Nanobody edits against a Faecalibacterium PTS lactose/cellobiose transporter subunit IIA

Target, possibly one domain of the protein: MDEKLLVTIFQIIGAAGSAKSNYMEAMAAAREGNFDEIDRLLKEGDDFYKEAHDIHIDLLGMQDSEEGLPTSLILIHAEDQMMSAEQTRMMAEEFIYLYKDKYGVKD

Starting nanobody: QVQLQESGGGLVQAGGSLRLSCAASGSDIEGDIMGWYRQAPGKQRELLASIYSEDEIAYADSVKDRFTISRDNAKNTVYLQINSLKPEDTAVYYCNSNPISEYVDFFAYWGQGTQVTVSS

The predicted pose of the binder on its target:
């Protein structure tokens, strides 16, 4: 696999995975009734997701090159990791709302 | 489930070097995508280097000629050699694991971080 493509794939996977972890940590904090850090965790996750998205634009540029993009499991994983992070973000909002209701937290 | 512990940070003068270590426990890191990140005060966390499998390695352009990532699967440990350090390299350095071969475990796992402070 081309080294430039591999660099891009790893950057996407790392950033998307980090976004997902921040969203998961926010949900875990809400589960324990700890709401002080949730806004920070979601913002950090969103910053990681934006990083993944910006790098993914570079990947689209490689798709338009003379070589195109090979089909490989690691490339597919980069794509599915971005989708997973996005879905985790949406679920985090719903679970945080639910836990705030459970603990009687008003926002 | 992987637990990661960074070490090797500290105070160093500009131009110096450090070797950061990331010891993993709870699961083998062989086959994971392992990475090093840093976060300076008031800045976003940035990817520095990643390693997958044996020899598939990626570096951020900002550190490519100065930093070297490596992995010792027998010790379940990842390293980051950081050379020619500059004051702007001052940050908390984090190790990260992304299991790739785990069908139901696509989460990133993070260490607690190790502080690197570069004096001029």
């Amino acid at each position: 696999m081309d080294e430039k493509l591999l660099v891009t794939i790893f950057q996407i996977i790392g950033a998307a995975g980090s976004a997902k972890s921040n969203y998961m940590e926010a949900m875990a904090a809400a589960r324990e009734g700890n709401f002080d850090e949730i806004d920070r965790l979601l913002k950090e996750g969103d910053d990681f997701y934006k990083e993944a998205h910006d790098i993914h634009i570079d990947l689209l540029g490689m798709q338009d090159s003379e070589e195109g993009l090979p089909t490989s499991l690691i490339l597919i994983h980069a794509e599915d990791q971005m989708m997973s992070a996005e879905q985790t973000r949406m679920m985090a909002e719903e679970f945080i709302y639910l836990y705030k209701d459970k603990y009687g937290v008003k926002d | 489930q992987v637990q990661l512990q960074e070490s090797g940070g500290g105070l160093v003068q500009a131009g110096g070097s450090l070797r950061l270590s990331c010891a993993a426990s709870g699961s083998d890191i062989e086959g994971d995508i392992m990475g090093w990140y840093r976060q300076a005060p008031g800045k976003q966390r940035e990817l520095l280097a990643s390693i997958y499998s044996e020899d598939e390695i990626a570096y951020a352009d900002s550190v490519k000629d100065r930093f070297t990532i490596s992995r010792d699967n027998a010790k379940n440990t990842v390293y980051l050699q950081i050379n020619s350090l500059k004051p702007e390299d001052t940050a908390v350095y984090y190790c990260n694991s992304n299991p790739i071969s785990e069908y139901v475990d696509f989460f990133a796992y993070w260490g607690q971080g190790t502080q690197v402070t570069v004096s001029s």

The site is a helical surface of this subunit IIA, which comes from an unclassified Faecalibacterium. All structures and binding verdicts here are computed; none is measured. Numbering is sequential along each chain, without an antibody scheme. Each mutant is built on and compared with the current lead, initially the starting nanobody, which the prediction cannot place reliably on the target.

Mutant 1. Tyr52→Phe removes a hydroxyl in CDR2, where the starting model offers no trustworthy contacts. The prediction hardly moves. Phe52 only grazes target Phe10, and the hydroxyl seems to matter little at this stage. Tyr52 stays.

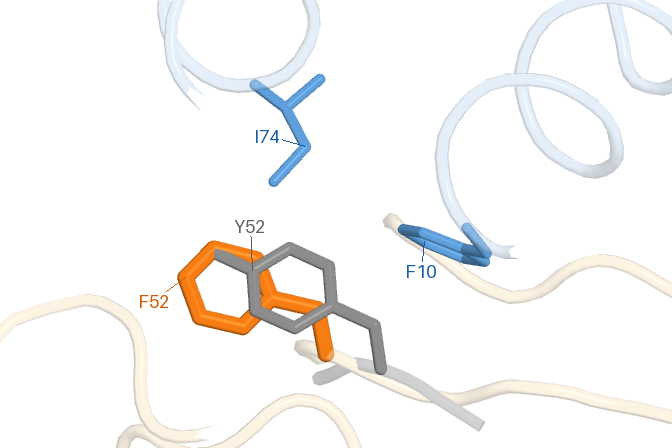
Tyr52→Phe near target Phe10 and Ile74, with the old side chain gray, the new one orange and target residues blue. The close-ups each come from a single predicted structure, whose polar contacts are dashed; the text follows the consensus of the predictions, so the two can differ.

Mutant 2. Asn98→Ser/Ile100→Tyr changes two CDR3 residues, neither with dependable contacts yet. The modelled interface improves, making this the current lead. Ser98 brushes target Ile13 and Gly14, while Tyr100 rests against target Ile74 and His77. A broad aromatic ring plausibly suits that pair, but this mutant alone cannot divide the credit between its edits.

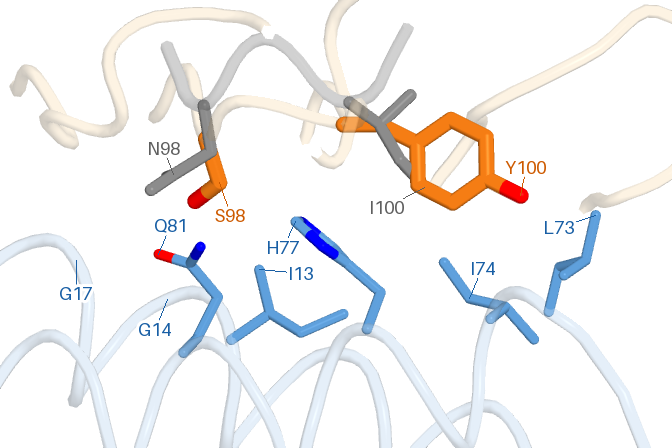
Asn98→Ser/Ile100→Tyr with target Ile13, Gly14, Ile74 and His77.

Mutant 3. Asn96→Phe replaces a CDR3 residue in light contact with target Gly14 and Ser18. The calculation disfavors it. Phe96 presses on target Ile13 and Gly14, but the binder loses packing from Tyr100 to target Ile74 and from Phe106 to target Lys20, plus Pro99's backbone hydrogen bond to target His77. The ring probably displaces the surrounding loop.

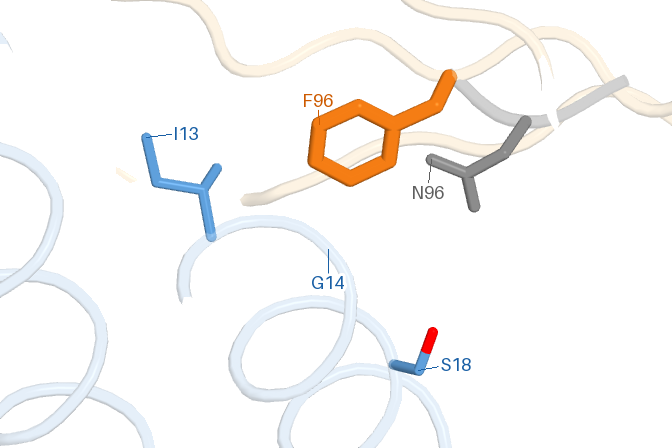
Asn96→Phe beside target Ile13, Gly14 and Ser18.

Mutant 4. Phe107→Trp enlarges a CDR3 ring lying against target Lys20, Ser21 and Met24. This mutant is expected to be a weaker binder. Trp107 keeps Ser21 and Met24 but no longer packs against Lys20, suggesting that the larger ring fits this helix less comfortably.

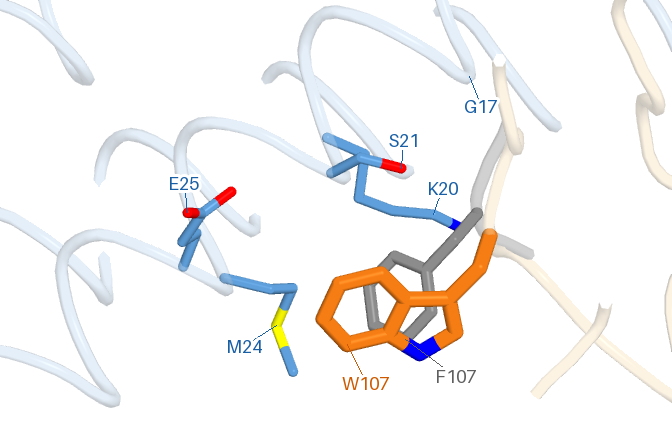
Phe107→Trp with target Lys20, Ser21 and Met24.

Mutant 5. Tyr100→Leu puts an aliphatic side chain where the ring meets target Ile74 and His77. It comes out behind in the prediction, and the binder's placement becomes uncertain. With no reliable contacts to inspect, I can only infer that hydrophobicity is no substitute for tyrosine's shape.

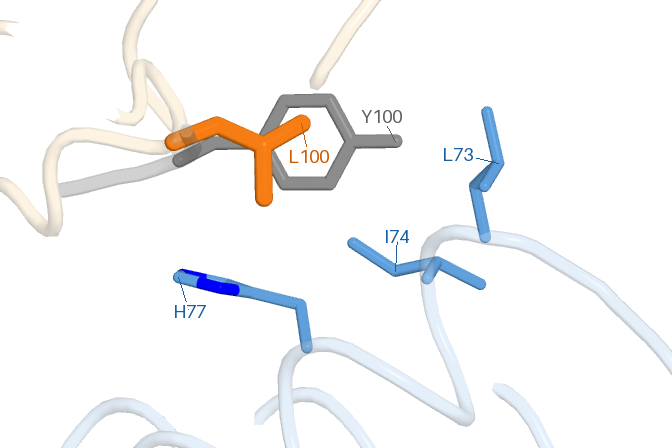
Tyr100→Leu near target Leu73, Ile74 and His77.

Mutant 6. Phe107→Gly removes the side chain that contacts target Lys20, Ser21 and Met24. The calculation favors it, and it becomes the current lead. Gly107 just skims target Gly17, Lys20 and Ser21. Binder Pro99 loses its hydrogen bond to target His77, and binder Glu102 approaches the like-charged target Asp80. These contacts do not explain the gain; perhaps glycine's backbone freedom lets the loop settle more easily.

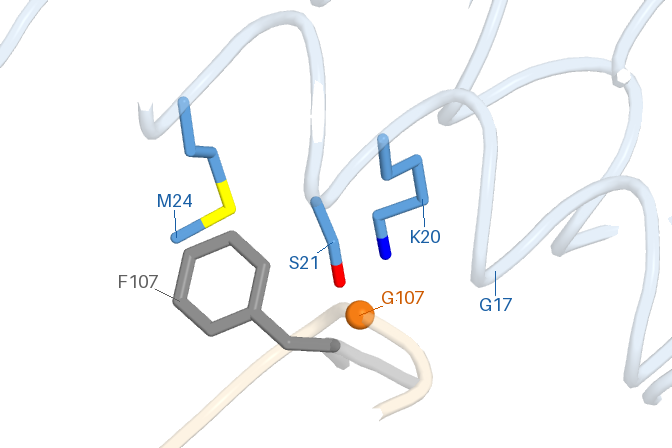
Phe107→Gly with target Gly17, Lys20, Ser21 and Met24.

Mutant 7. Asn96→Arg brings a long, positive side chain to the position lightly touching target Gly14 and Ser18. The modelled interface deteriorates sharply, leaving no dependable binding geometry. Those small, neutral target residues offer no countercharge, and there may be too little room for arginine.

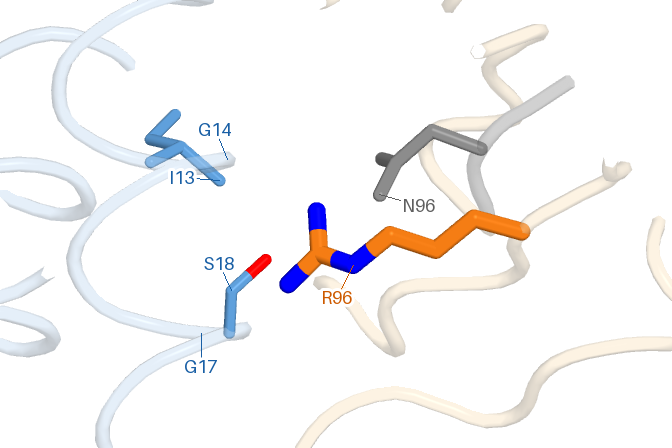
Asn96→Arg near target Ile13, Gly14, Gly17 and Ser18.

Mutant 8. Asn96→Pro edits the same spot by target Gly14 and Ser18. It comes out far behind in the prediction, again without a reliable placement. Proline is compact, but it restricts the backbone and lacks an amide hydrogen, so it may distort the strand leading into CDR3.

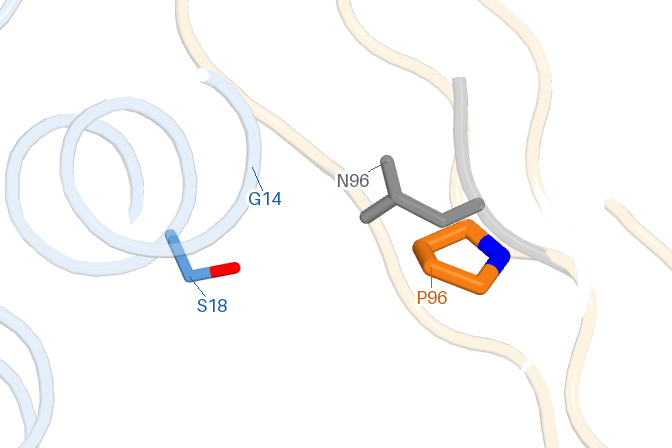
Asn96→Pro beside target Gly14 and Ser18.

Mutant 9. Gly107→Thr adds a small, branched side chain where glycine skims target Gly17, Lys20 and Ser21. A much weaker binder is expected, and the model cannot settle on how it docks. Since even phenylalanine allowed a defined complex, size alone is an unlikely explanation. Branching next to the backbone may obstruct a conformation that glycine adopts easily.

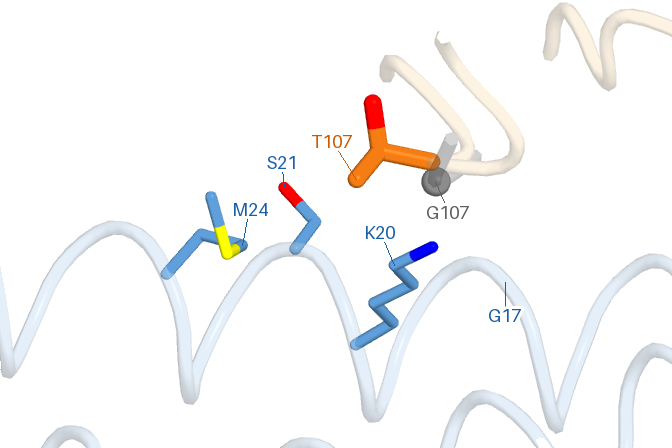
Gly107→Thr with target Gly17, Lys20, Ser21 and Met24.

Mutant 10. Ser50→Asp introduces a negative charge at a CDR2 position that sits against target Phe10. The calculation strongly disfavors it. Asp50 still contacts Phe10, but binder Leu47 no longer does, and relief of the repulsion between binder Glu102 and target Asp80 does not compensate. Burying a carboxylate against a nonpolar ring is probably costly, as is the extra bulk.

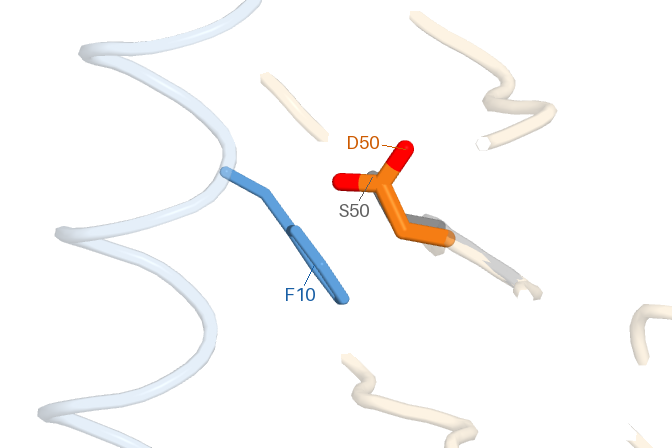
Ser50→Asp next to target Phe10.

Mutant 11. Ser50→Gly takes away that serine's side chain from beside target Phe10. The mutant comes out ahead in the prediction and is the new current lead. Gly50 has only slight contact with Phe10, but binder Tyr52 now packs against target Ile74, and binder Phe106 against target Met24. Binder Glu102 trades its closeness to target Asp80 for a salt bridge with target Lys20. Making room for Phe10 apparently lets the whole binder seat better.

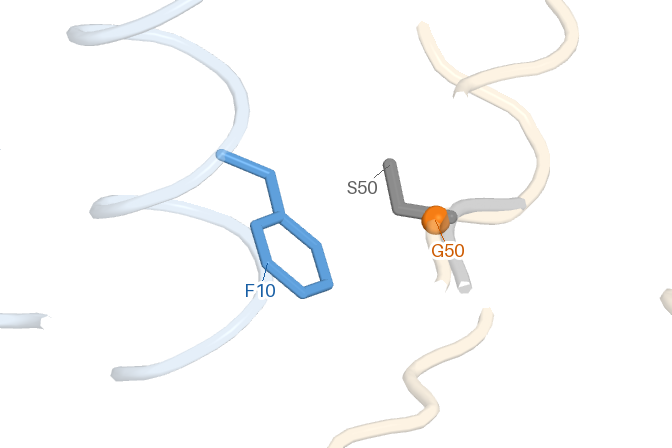
Ser50→Gly next to target Phe10.

Mutant 12. Tyr100→Arg swaps the ring on target Ile74 and His77 for a flexible cation. The modelled interface deteriorates. Arg100 only brushes His77, although hydrogen bonds appear from the binder's Pro99 backbone, Glu102 side chain and Phe106 backbone to target His77, Gln81 and Lys20, respectively. These evidently fail to make up for the aromatic packing.

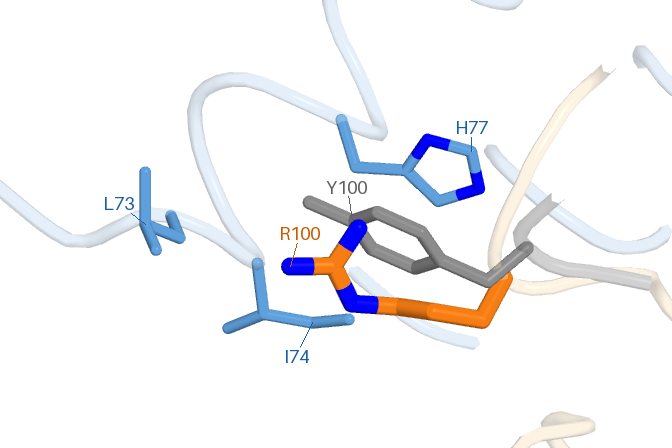
Tyr100→Arg near target Leu73, Ile74 and His77.

Mutant 13. Ser98→Asn restores the starting residue where serine grazes target Ile13 and Gly14. The calculation finds little to choose between them, so Ser98 stays. Asn98 packs against Ile13 with no evident benefit. This suggests that Tyr100 supplied the gain in mutant 2, though the background has since changed.

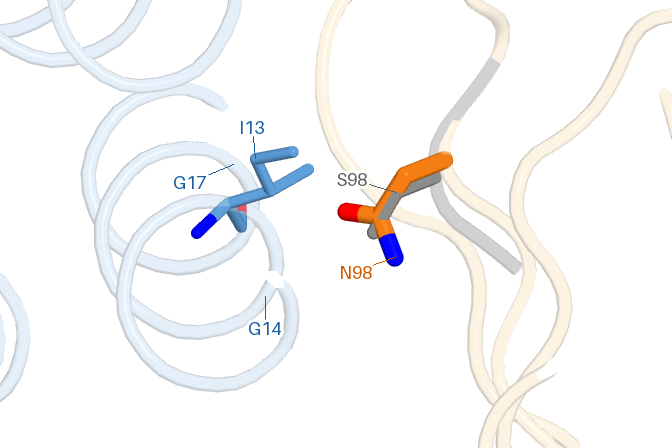
Ser98→Asn with target Ile13, Gly14 and Gly17.

Mutant 14. Ala108→Gln lengthens a CDR3 residue that nestles against target Gly17, its backbone hydrogen-bonding to Gly17's backbone and to target Ser21. This is expected to be a far weaker binder. Gln108 keeps the Ser21 bond, packs against target Gly14 and Gly17 and bonds to the backbone of target Ile13, but loses the Gly17 hydrogen bond. Binder Tyr100 gains a bond to target Leu73's backbone while slipping off Ile74. The Glu102 salt bridge goes too, as does binder Phe106's contact with target Thr88. The longer side chain likely pries the loop out of position.

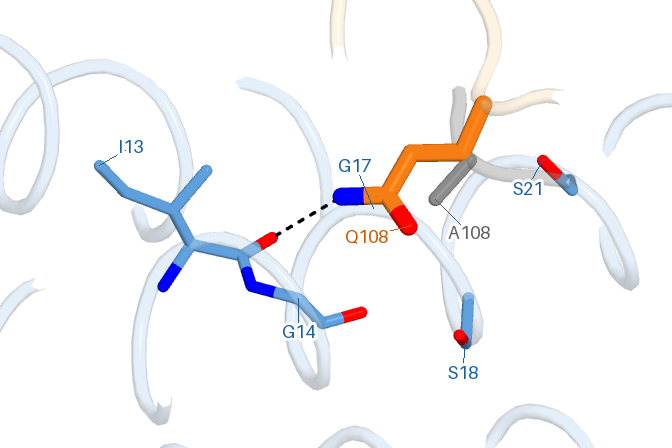
Ala108→Gln with target Ile13, Gly14, Gly17 and Ser21.

Mutant 15. Ile51→Met/Tyr100→Asn changes both a CDR2 residue grazing target Phe10 and the ring on target Ile74 and His77. The pair is disfavored by the calculation. Met51 still just grazes Phe10, and Asn100 only brushes His77. Binder Leu47 gains target Val7 and Pro99 regains its His77 bond, but Glu102 loses its salt bridge and Phe106 comes off target Lys20 and Thr88. Losing tyrosine fits the earlier results, though a cost from Met51 cannot be excluded.

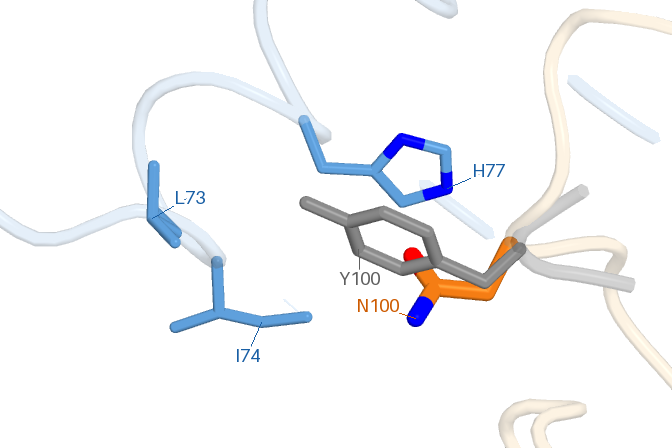
Tyr100→Asn near target Leu73, Ile74 and His77.

Mutant 16. Ala58→Asn/Tyr59→Leu alters neighbors in CDR2: the alanine contacts target Leu6 and Phe10, and the tyrosine's backbone hydrogen-bonds to target Glu3. The modelled interface deteriorates badly, with no trustworthy docking left. A larger, polar residue at 58 may clash with that nonpolar patch, but the two edits cannot be separated here.

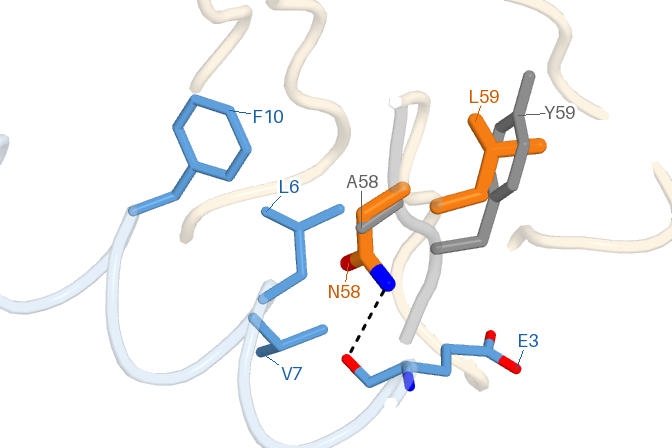
Ala58→Asn/Tyr59→Leu with target Glu3, Leu6, Val7 and Phe10.

Mutant 17. Gly50→Phe places a ring where glycine makes slight contact with target Phe10. It falls well behind in the prediction. Phe50 packs against target Leu6, Val7 and Phe10, and binder Leu47, Ala58 and Pro99 pick up target Val7, Glu3 and His77, respectively. However, Leu47 leaves Phe10, and binder Ile33 and Tyr52 both leave target Ile74. The ring probably acts as a wedge, making its own contacts at its neighbors' expense.

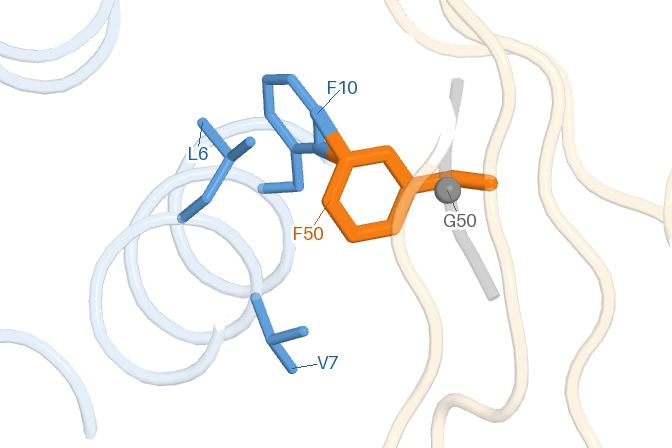
Gly50→Phe with target Leu6, Val7 and Phe10.

Mutant 18. Tyr59→Arg changes the residue whose backbone hydrogen-bonds to target Glu3. Predicted binding is essentially unchanged, so Tyr59 stays. Arg59 keeps that bond and adds a salt bridge to Glu3, which may be too exposed to water to contribute much.

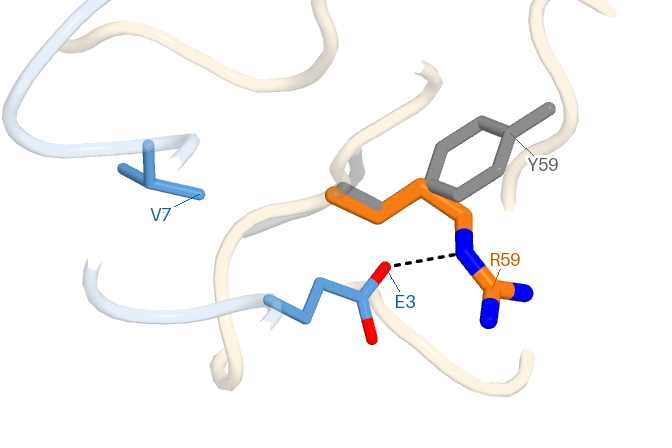
Tyr59→Arg near target Glu3 and Val7.

The best design overall is mutant 11, carrying Ser50→Gly/Asn98→Ser/Ile100→Tyr/Phe107→Gly. It is expected to be a far stronger binder than the start, and its interface is predicted with confidence.

Final nanobody: QVQLQESGGGLVQAGGSLRLSCAASGSDIEGDIMGWYRQAPGKQRELLAGIYSEDEIAYADSVKDRFTISRDNAKNTVYLQINSLKPEDTAVYYCNSSPYSEYVDFGAYWGQGTQVTVSS

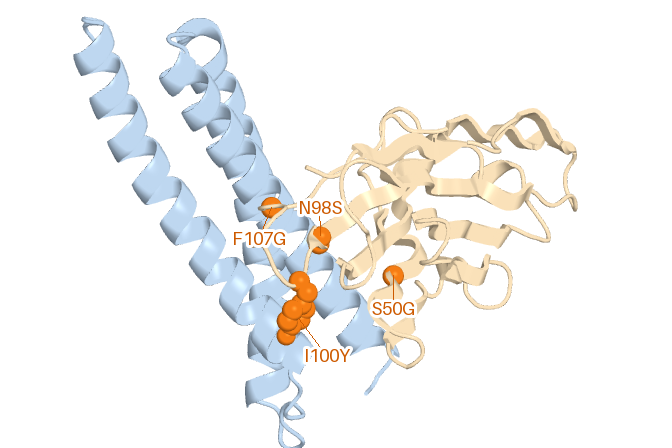
The whole final complex, with the target pale blue, the binder pale orange and side chains that differ from the start as orange spheres.

The predictions favor a binder that surrounds target Phe10 with nonpolar side chains, here Ile33, Leu47, Tyr52 and Ala58, while glycine at 50 leaves it room. Target Ile74 is covered by binder Ile33, Tyr52 and Tyr100, with tyrosine the preferred residue at 100, where it also meets target His77. Along target Gly17 to Ser21, the preference is for a close backbone approach, with binder Gly107 and Ala108, and Asn96 retained nearby.

Around that core, binder Phe106 lies against target Lys20, Met24 and Thr88, and Trp110 hydrogen-bonds to target Ser18. Binder Glu102, Lys64 and Arg45 form salt bridges with target Lys20, Glu3 and Glu51, respectively, and Arg45 also rests on target Phe48. These residues were never edited, so their individual importance is unknown. Binder positions 59 and 98 tolerate the single edits tried.

The calculations argue against bulk or charge at binder positions 50 and 96, proline at 96, threonine or large rings at 107, a long side chain at 108, and giving up the ring at 100. On this surface, a new contact is a poor trade if it dislodges the packing around it.